# Editing a nanobody against the Ferlin 2 C2 domain

The starting design was a 124-residue nanobody, seated mainly through CDR3 and nearby framework residues on a loop of the C2 domain of Toxoplasma gondii Ferlin 2. All structures and binding effects here were computed, and none was tested experimentally.

Target sequence: RKAVIDTNQVVEREAGSRLYHVYVTAYRVEDLPRSSKGARDPFVTCEFAGCKLKSTQARGCCSHTFNECFRFPVVTPLPEDAILIKIWDWNFMKADELIAVGRISFSELRTRQMVPRWF

Starting nanobody: QVQLQESGGGLVQAGGSLKLSCTASGLIFKEFAMGWFRQIARKKREFVASINPGGSSINYLDSVKGRFIISRDDAKNTLYLQMNSLKPEDTAVYYCAAQRYPDGEPEEEDISYWGQGTQVTVSS

Backbone model:
Amino acid sequence: RKAVIDTNQVVEREAGSRLYHVYVTAYRVEDLPRSSKGARDPFVTCEFAGCKLKSTQARGCCSHTFNECFRFPVVTPLPEDAILIKIWDWNFMKADELIAVGRISFSELRTRQMVPRWF
Amino acid sequence: QVQLQESGGGLVQAGGSLKLSCTASGLIFKEFAMGWFRQIARKKREFVASINPGGSSINYLDSVKGRFIISRDDAKNTLYLQMNSLKPEDTAVYYCAAQRYPDGEPEEEDISYWGQGTQVTVSS
């Protein structure tokens, strides 16, 4: 079975500069494959431009709603274009298990999603 | 300083029972996932059982399910393992383990502790 993560992405440029604010919202994970331990304890990470951010910890589930936003203030040009969204399973006294990886292109978001943000 | 101290090990005949205890000090016990591992000489340490904060999730090694019961008493900072229907293959040094249960903070260190171990010997 294939894990699914529902996300939304917004890119906001500071006028007249190389500074961008990238917002990635991890809404929910669904259909997490079962493990040998039974129920999973999932969390999500988002990596971009050398920064890694982590969601709160979900407990004992195959699907979970996070509704958590990751913000990356970045300056172009960047060493790499990929925004990585990863689903992990926390395990007692073991390394976290990587369940799934999603990739999002910053270049594509930038050209498609450059919306002025006023906040 | 964090300390985990096991007790309750010993020699018992096959079919018998033992109850292990692990008393923790120097940590906020209710915030930790707790568990038991065992080690037979010259083998890798083997997971036996775990119990999350508040007793919300309990997991067992398949070979001990139905025979071993893990529990915790947060008021006494004590973890337990009731071992029933013991078999010679259960002979091992049993270790208490504690791991801080993550709350989602990005800078959170992976903090874990081990006890010194208690010998359980099951004779045939």

Numbering runs sequentially along each chain, without an antibody numbering scheme. Binder residues A33, F37, S50, A97 and Q99 surrounded target F92, while F37, Q99, S112 and W114 met target M93. Binder Y101 and P102 lay against target W90. Each variant was built on, and compared with, the best design so far, the incumbent.

## 1. Y101I

With Y101I in CDR3, predicted affinity decreased. The tyrosine had rested against target R59 and W90, and the variant could not be placed reliably. A branched isoleucine may be a poor substitute for a flat ring beside arginine and tryptophan.

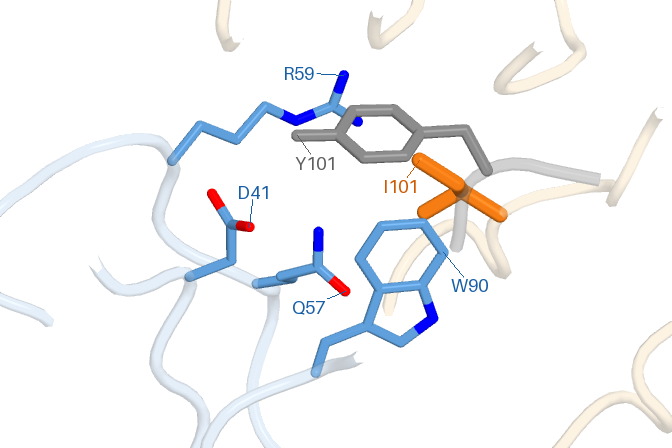
Y101I near target D41, Q57, R59 and W90, with the old side chain gray, the new one orange and target residues blue. In every panel, a dashed line is a polar contact in that particular model; the description keeps to bonds found in a majority of the models.

## 2. Y101K, P102F, P106S

These three CDR3 edits were computed to be unfavorable and left the pose uncertain. P102 had contacted target Q57 and W90, and P106 had grazed target K54. Removing two prolines may have loosened the loop, and the lysine risked repulsion from target R59.

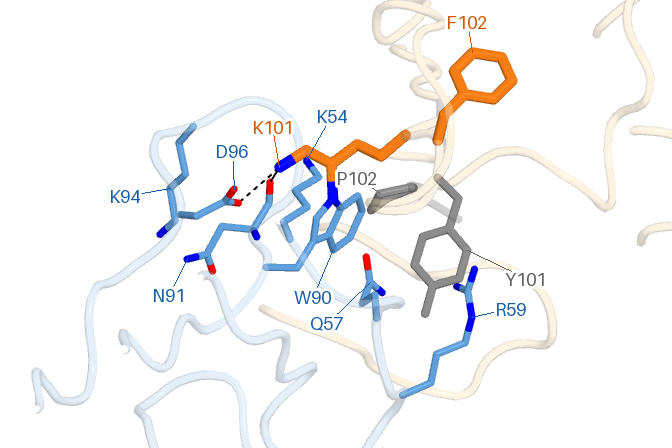
Y101K and P102F near target K54, Q57, R59 and W90.

## 3. G35L, Q99R, Y113S

Predicted affinity fell sharply for this combination, and no dependable pose emerged. Q99 in CDR3 had touched target W90, F92 and M93 and hydrogen-bonded to the M93 backbone. Arginine there, or leucine at G35 in CDR1, may have crowded target F92. Y113 had made no lasting contact.

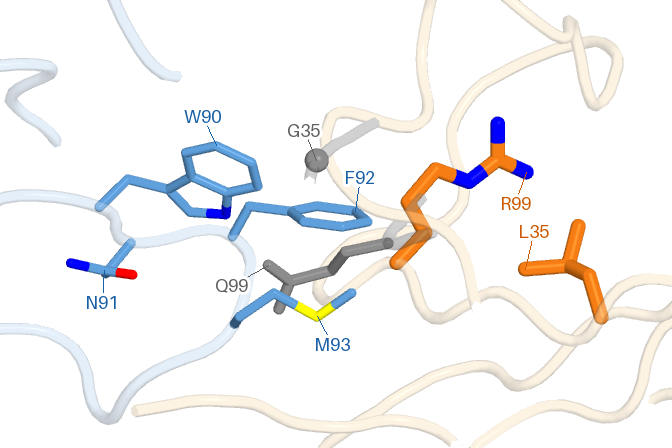
Q99R and G35L near target W90, F92 and M93.

## 4. M34F, A98Y, Q99M, Y101H

This set was computed to be strongly unfavorable, with an unresolved binding mode. Methionine could not reproduce the side-chain hydrogen bonding of Q99, while M34 and A98, which only brushed target F92 and M93 respectively, became bulky aromatics. Y101 also changed, so the cause remained open.

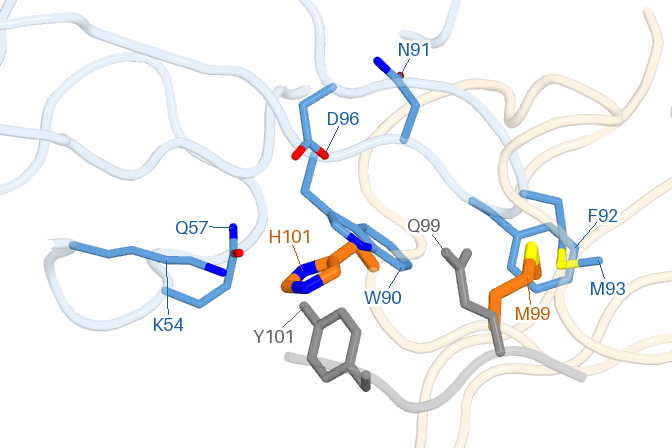
Y101H and Q99M, laid onto the incumbent's pose, near target W90, F92 and M93.

## 5. E107W

Predicted affinity increased with E107W in CDR3, making this variant the incumbent. The glutamate had no consistent partner, and the tryptophan only skimmed target K52 and L53, too little to explain the gain directly.

The pose shifted, however. Binder Y101 left target R59 for F43 and K54, binder P53 picked up R59, and binder P102 came away from target Q57 and W90. The benefit may have come from this reseating.

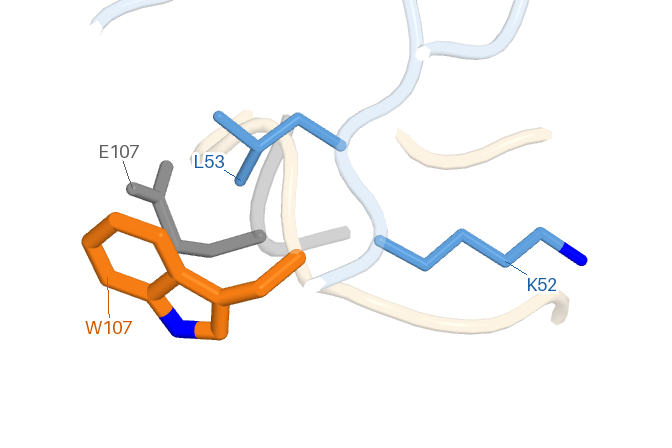
E107W beside target K52 and L53, with the old binder laid onto the new pose.

## 6. G35R, Y101N, P102I, Y113F

Together, these edits caused a large decrease in predicted affinity, and the pose became unreliable. Y101 had spanned target F43, K54, T56, Q57 and W90 and hydrogen-bonded to the S55 backbone, a reach asparagine lacks. The other three positions had made only faint contact, though arginine at 35 may have been hard to fit near target F92.

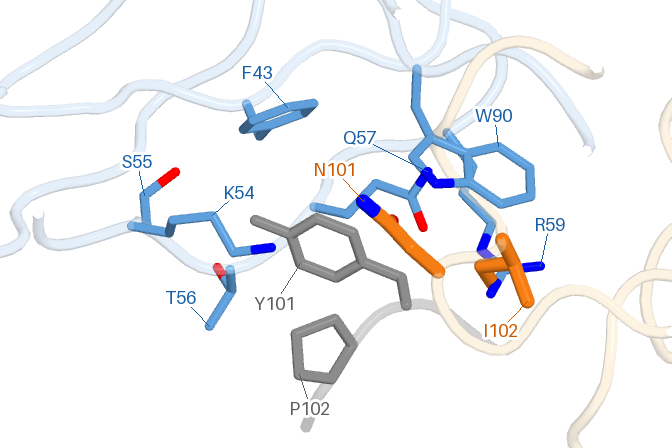
Y101N and P102I, laid onto the incumbent's pose, near target F43, K54, S55 and W90.

## 7. S57R, Y101P, E105G, D110Y

Predicted affinity rose sharply, and all four edits entered the incumbent. In CDR2, where serine had lacked a steady partner, R57 formed salt bridges with target D41 and D89 and a hydrogen bond to target S35. In CDR3, G105 gained a backbone-to-backbone hydrogen bond with target K54. Position 110 traded a salt bridge to K54 and a hydrogen bond to W90 for packing against target W90 and D96 and a hydrogen bond to D96.

Binder P101 kept only Q57 and W90 of the tyrosine's partners. As the pose moved, though, binder P102 settled against target F43 and K54 and paired backbones with Q57, while P106 and E108 lost hydrogen bonds to K54. New charge pairing and a reshaped loop plausibly both helped, but their shares could not be separated.

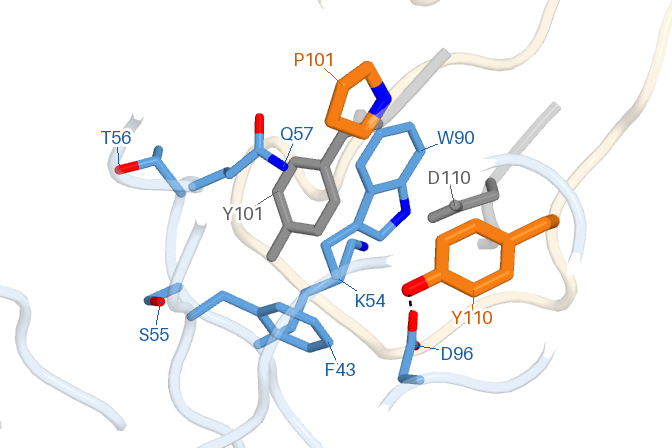
Y101P and D110Y near target F43, K54, Q57, W90 and D96.

## 8. N52F, D103W, S112T

This trio was computed to be favorable and was carried forward. In CDR2, F52 gave up the asparagine's hydrogen bond to target D41 and nestled against D41, R59, W90 and F92. In CDR3, W103 replaced a salt bridge to target K54 with packing on that lysine, and T112 firmed up a marginal contact with target M93. Added nonpolar contact apparently outweighed the lost polar interactions.

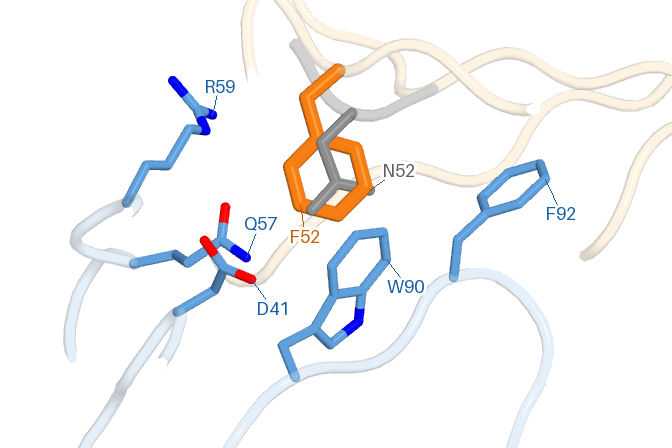
N52F among target D41, Q57, R59, W90 and F92.

## 9. G104A

Predicted affinity dropped steeply with G104A in CDR3. The glycine backbone had hydrogen-bonded to target K54 and S55, whereas alanine only grazed K54, S55, T56 and E68. Binder P53 gained a hydrogen bond to target R59, but P101 and P102 lost contacts with target Q57, and W107 left target T45. The loop probably needed glycine's small size or backbone freedom to lie this close.

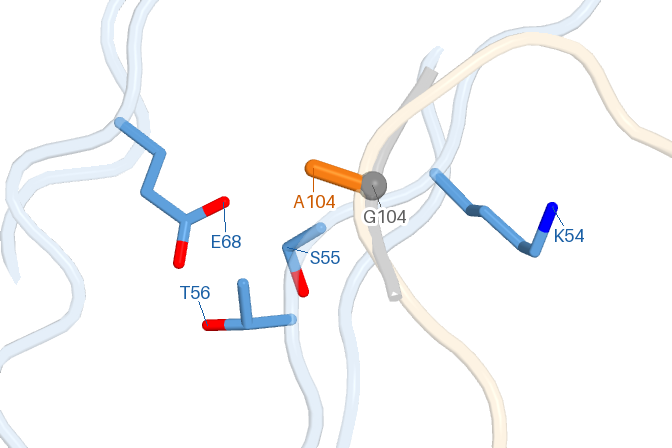
G104A near target K54, S55, T56 and E68.

## 10. P101Y, W103G, G104S, W107Y

These CDR3 edits were computed to be highly unfavorable, and the variant found no trustworthy pose. W107 had by now settled against target F43, T45, K52 and K54, pairing backbones with K52, and tyrosine offered a smaller ring. W103's packing on K54 was also removed. Although position 101 regained its original residue, replacing G104 could alone have accounted for the loss.

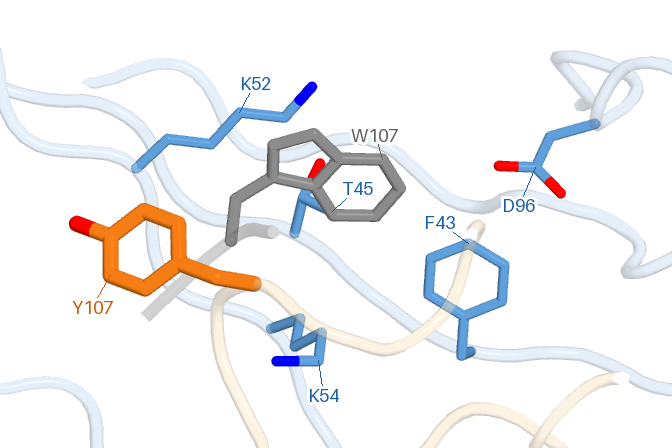
W107Y, laid onto the incumbent's pose, near target F43, T45, K52 and K54.

## 11. R57Q

R57Q in CDR2 greatly decreased predicted affinity. In the incumbent, the arginine formed a salt bridge with target D41, lay against D41 and G60, and hydrogen-bonded to the A39 backbone, despite the like charge of target K37 nearby. Neutral glutamine held none of these contacts. Binder F52 also lost target R59, and added packing of binder P102 on target Q57 did not compensate.

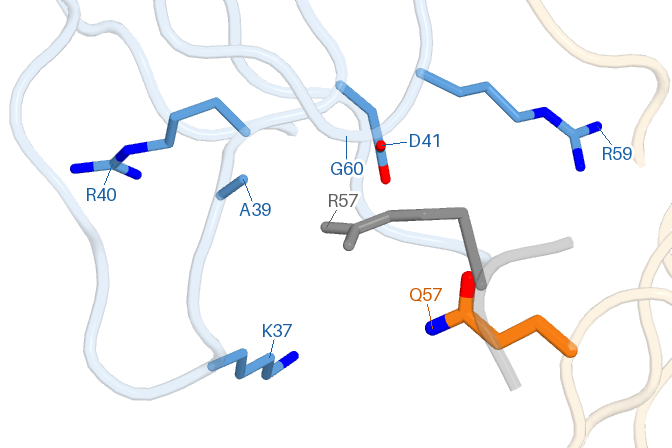
R57Q near target K37, A39, D41 and G60.

## 12. R57N

Asparagine at binder position 57 was computed to be very unfavorable too. It merely brushed target R59, while binder F52 lost target D41 and R59 and binder F37 lost target F92. A few new CDR3 contacts, including a hydrogen bond from Q99 to target W90, were not enough. Both amides evidently lacked the charge and reach to engage D41.

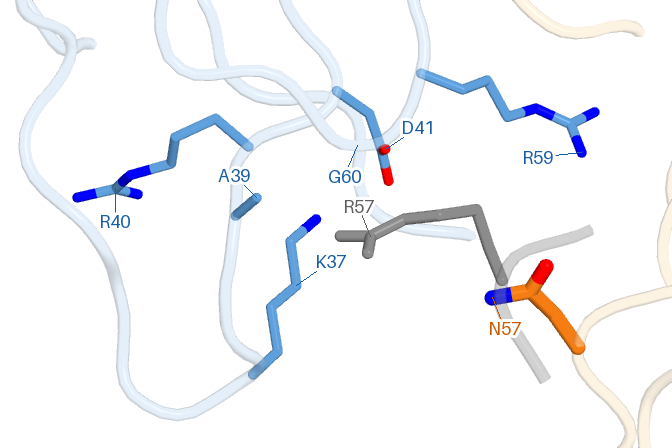
R57N near target A39, D41, R59 and G60.

## 13. S50T, R57K, P101A, P102N

A large decrease in predicted affinity followed these edits, along with an uncertain pose. Lysine kept the charge at 57 but not arginine's broad hydrogen-bonding group, threonine added bulk beside target F92, and both prolines against target W90 disappeared. With so much changed, whether lysine alone could serve was unsettled.

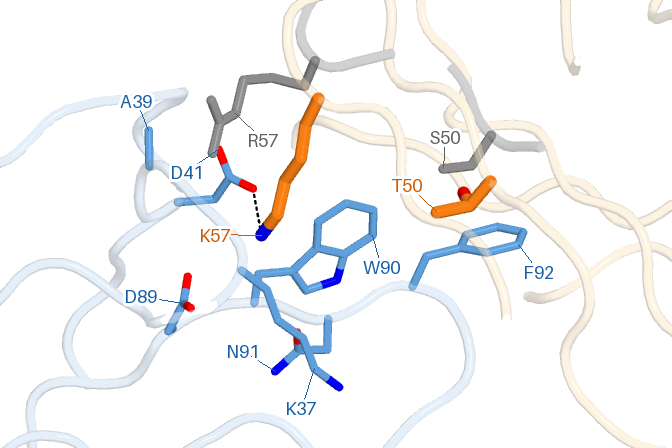
R57K and S50T near target A39, D41, W90 and F92.

## 14. P53V, P101R, G104I

This variant was computed to be markedly unfavorable and could not be positioned with confidence. Binder P53 had rested on target R59, and P101 on target Q57 and W90. Isoleucine at 104, where even alanine had been costly, likely disrupted the backbone bonds to target K54 and S55.

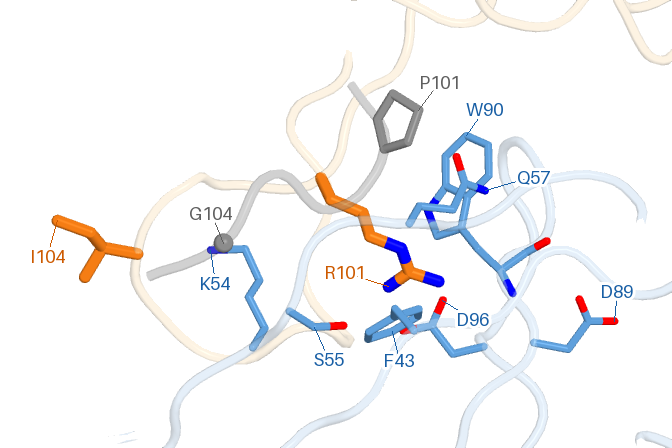
P101R and G104I, laid onto the incumbent's pose, near target K54, S55, Q57 and W90.

## 15. S50Y, P102Q, W103F

Predicted affinity decreased greatly, leaving no reliable complex to inspect. Tyrosine may have overfilled the space between binder position 50 and target F92. Glutamine removed the proline ring that fitted against target F43, K54 and W90, and phenylalanine offered K54 less surface than tryptophan had.

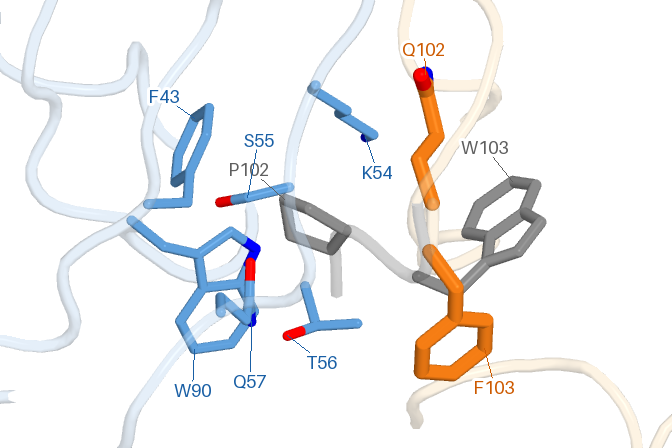
P102Q and W103F near target F43, K54, Q57 and W90.

## 16. G35I, P102Q, G104W

The combination was computed to be strongly unfavorable, again without a clear pose. Besides replacing P102, it put large side chains on two glycines, one near target F92 and one against target K54 and S55. Crowding was a plausible cause.

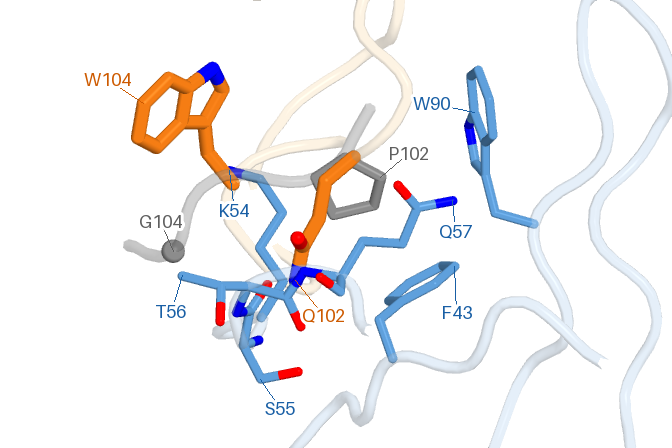
P102Q and G104W, laid onto the incumbent's pose, near target F43, K54, S55 and W90.

## 17. A33L, G35N, E108W

With these edits, predicted affinity declined steeply and the placement was doubtful. In CDR1, A33 had sat against target W90 and F92, and G35 just within reach of F92, so enlarging them may have obstructed those rings. E108 in CDR3 had only skimmed target K54.

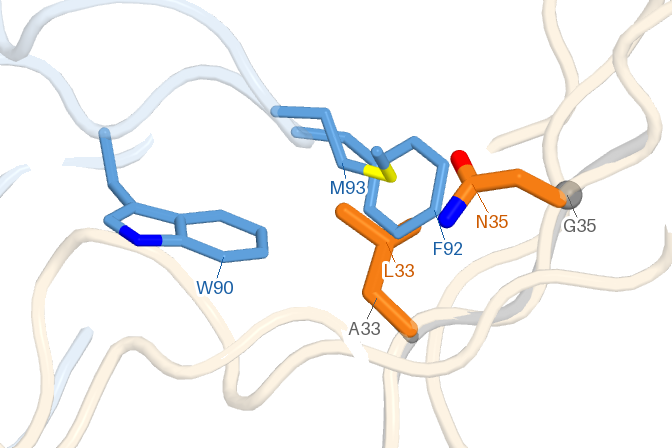
A33L and G35N, laid onto the incumbent's pose, near target W90, F92 and M93.

## The best design and what the target favored

Variant 8 was the best overall, with a confidently modeled interface and a large increase in predicted affinity over the start. It carried N52F, S57R, Y101P, D103W, E105G, E107W, D110Y and S112T.

Final nanobody: QVQLQESGGGLVQAGGSLKLSCTASGLIFKEFAMGWFRQIARKKREFVASIFPGGSRINYLDSVKGRFIISRDDAKNTLYLQMNSLKPEDTAVYYCAAQRPPWGGPWEEYITYWGQGTQVTVSS

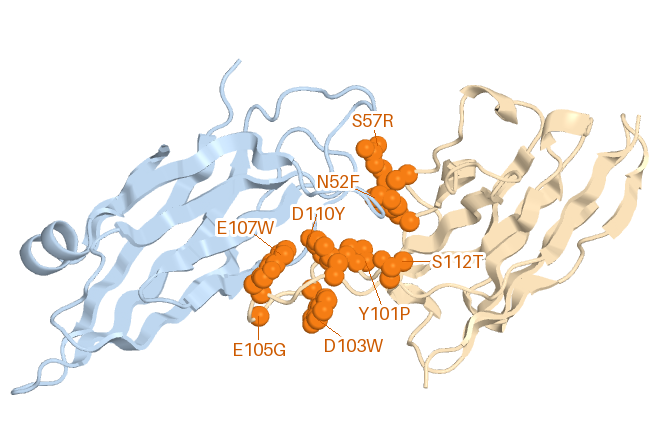
The final complex, with the target pale blue, the binder pale orange and side chains that differ from the start as orange spheres.

The predictions favored enclosing target W90, F92 and M93 with binder aromatics at 37, 52, 110 and 114, glutamine at 99, and small residues at 33, 35, 50 and 112. Along target K52 to Q57, they favored a close-lying CDR3 making backbone hydrogen bonds, with prolines at 101 and 102, glycines at 104 and 105, and tryptophans at 103 and 107. Target D41 was best served by arginine at binder position 57.

The clearest changes to avoid, each isolated by a single edit, were a neutral amide at 57 and even a methyl group at 104. The predictions also argued against enlarging binder positions 33, 35 and 50 or replacing Q99 or P102, though that evidence came only from combined edits.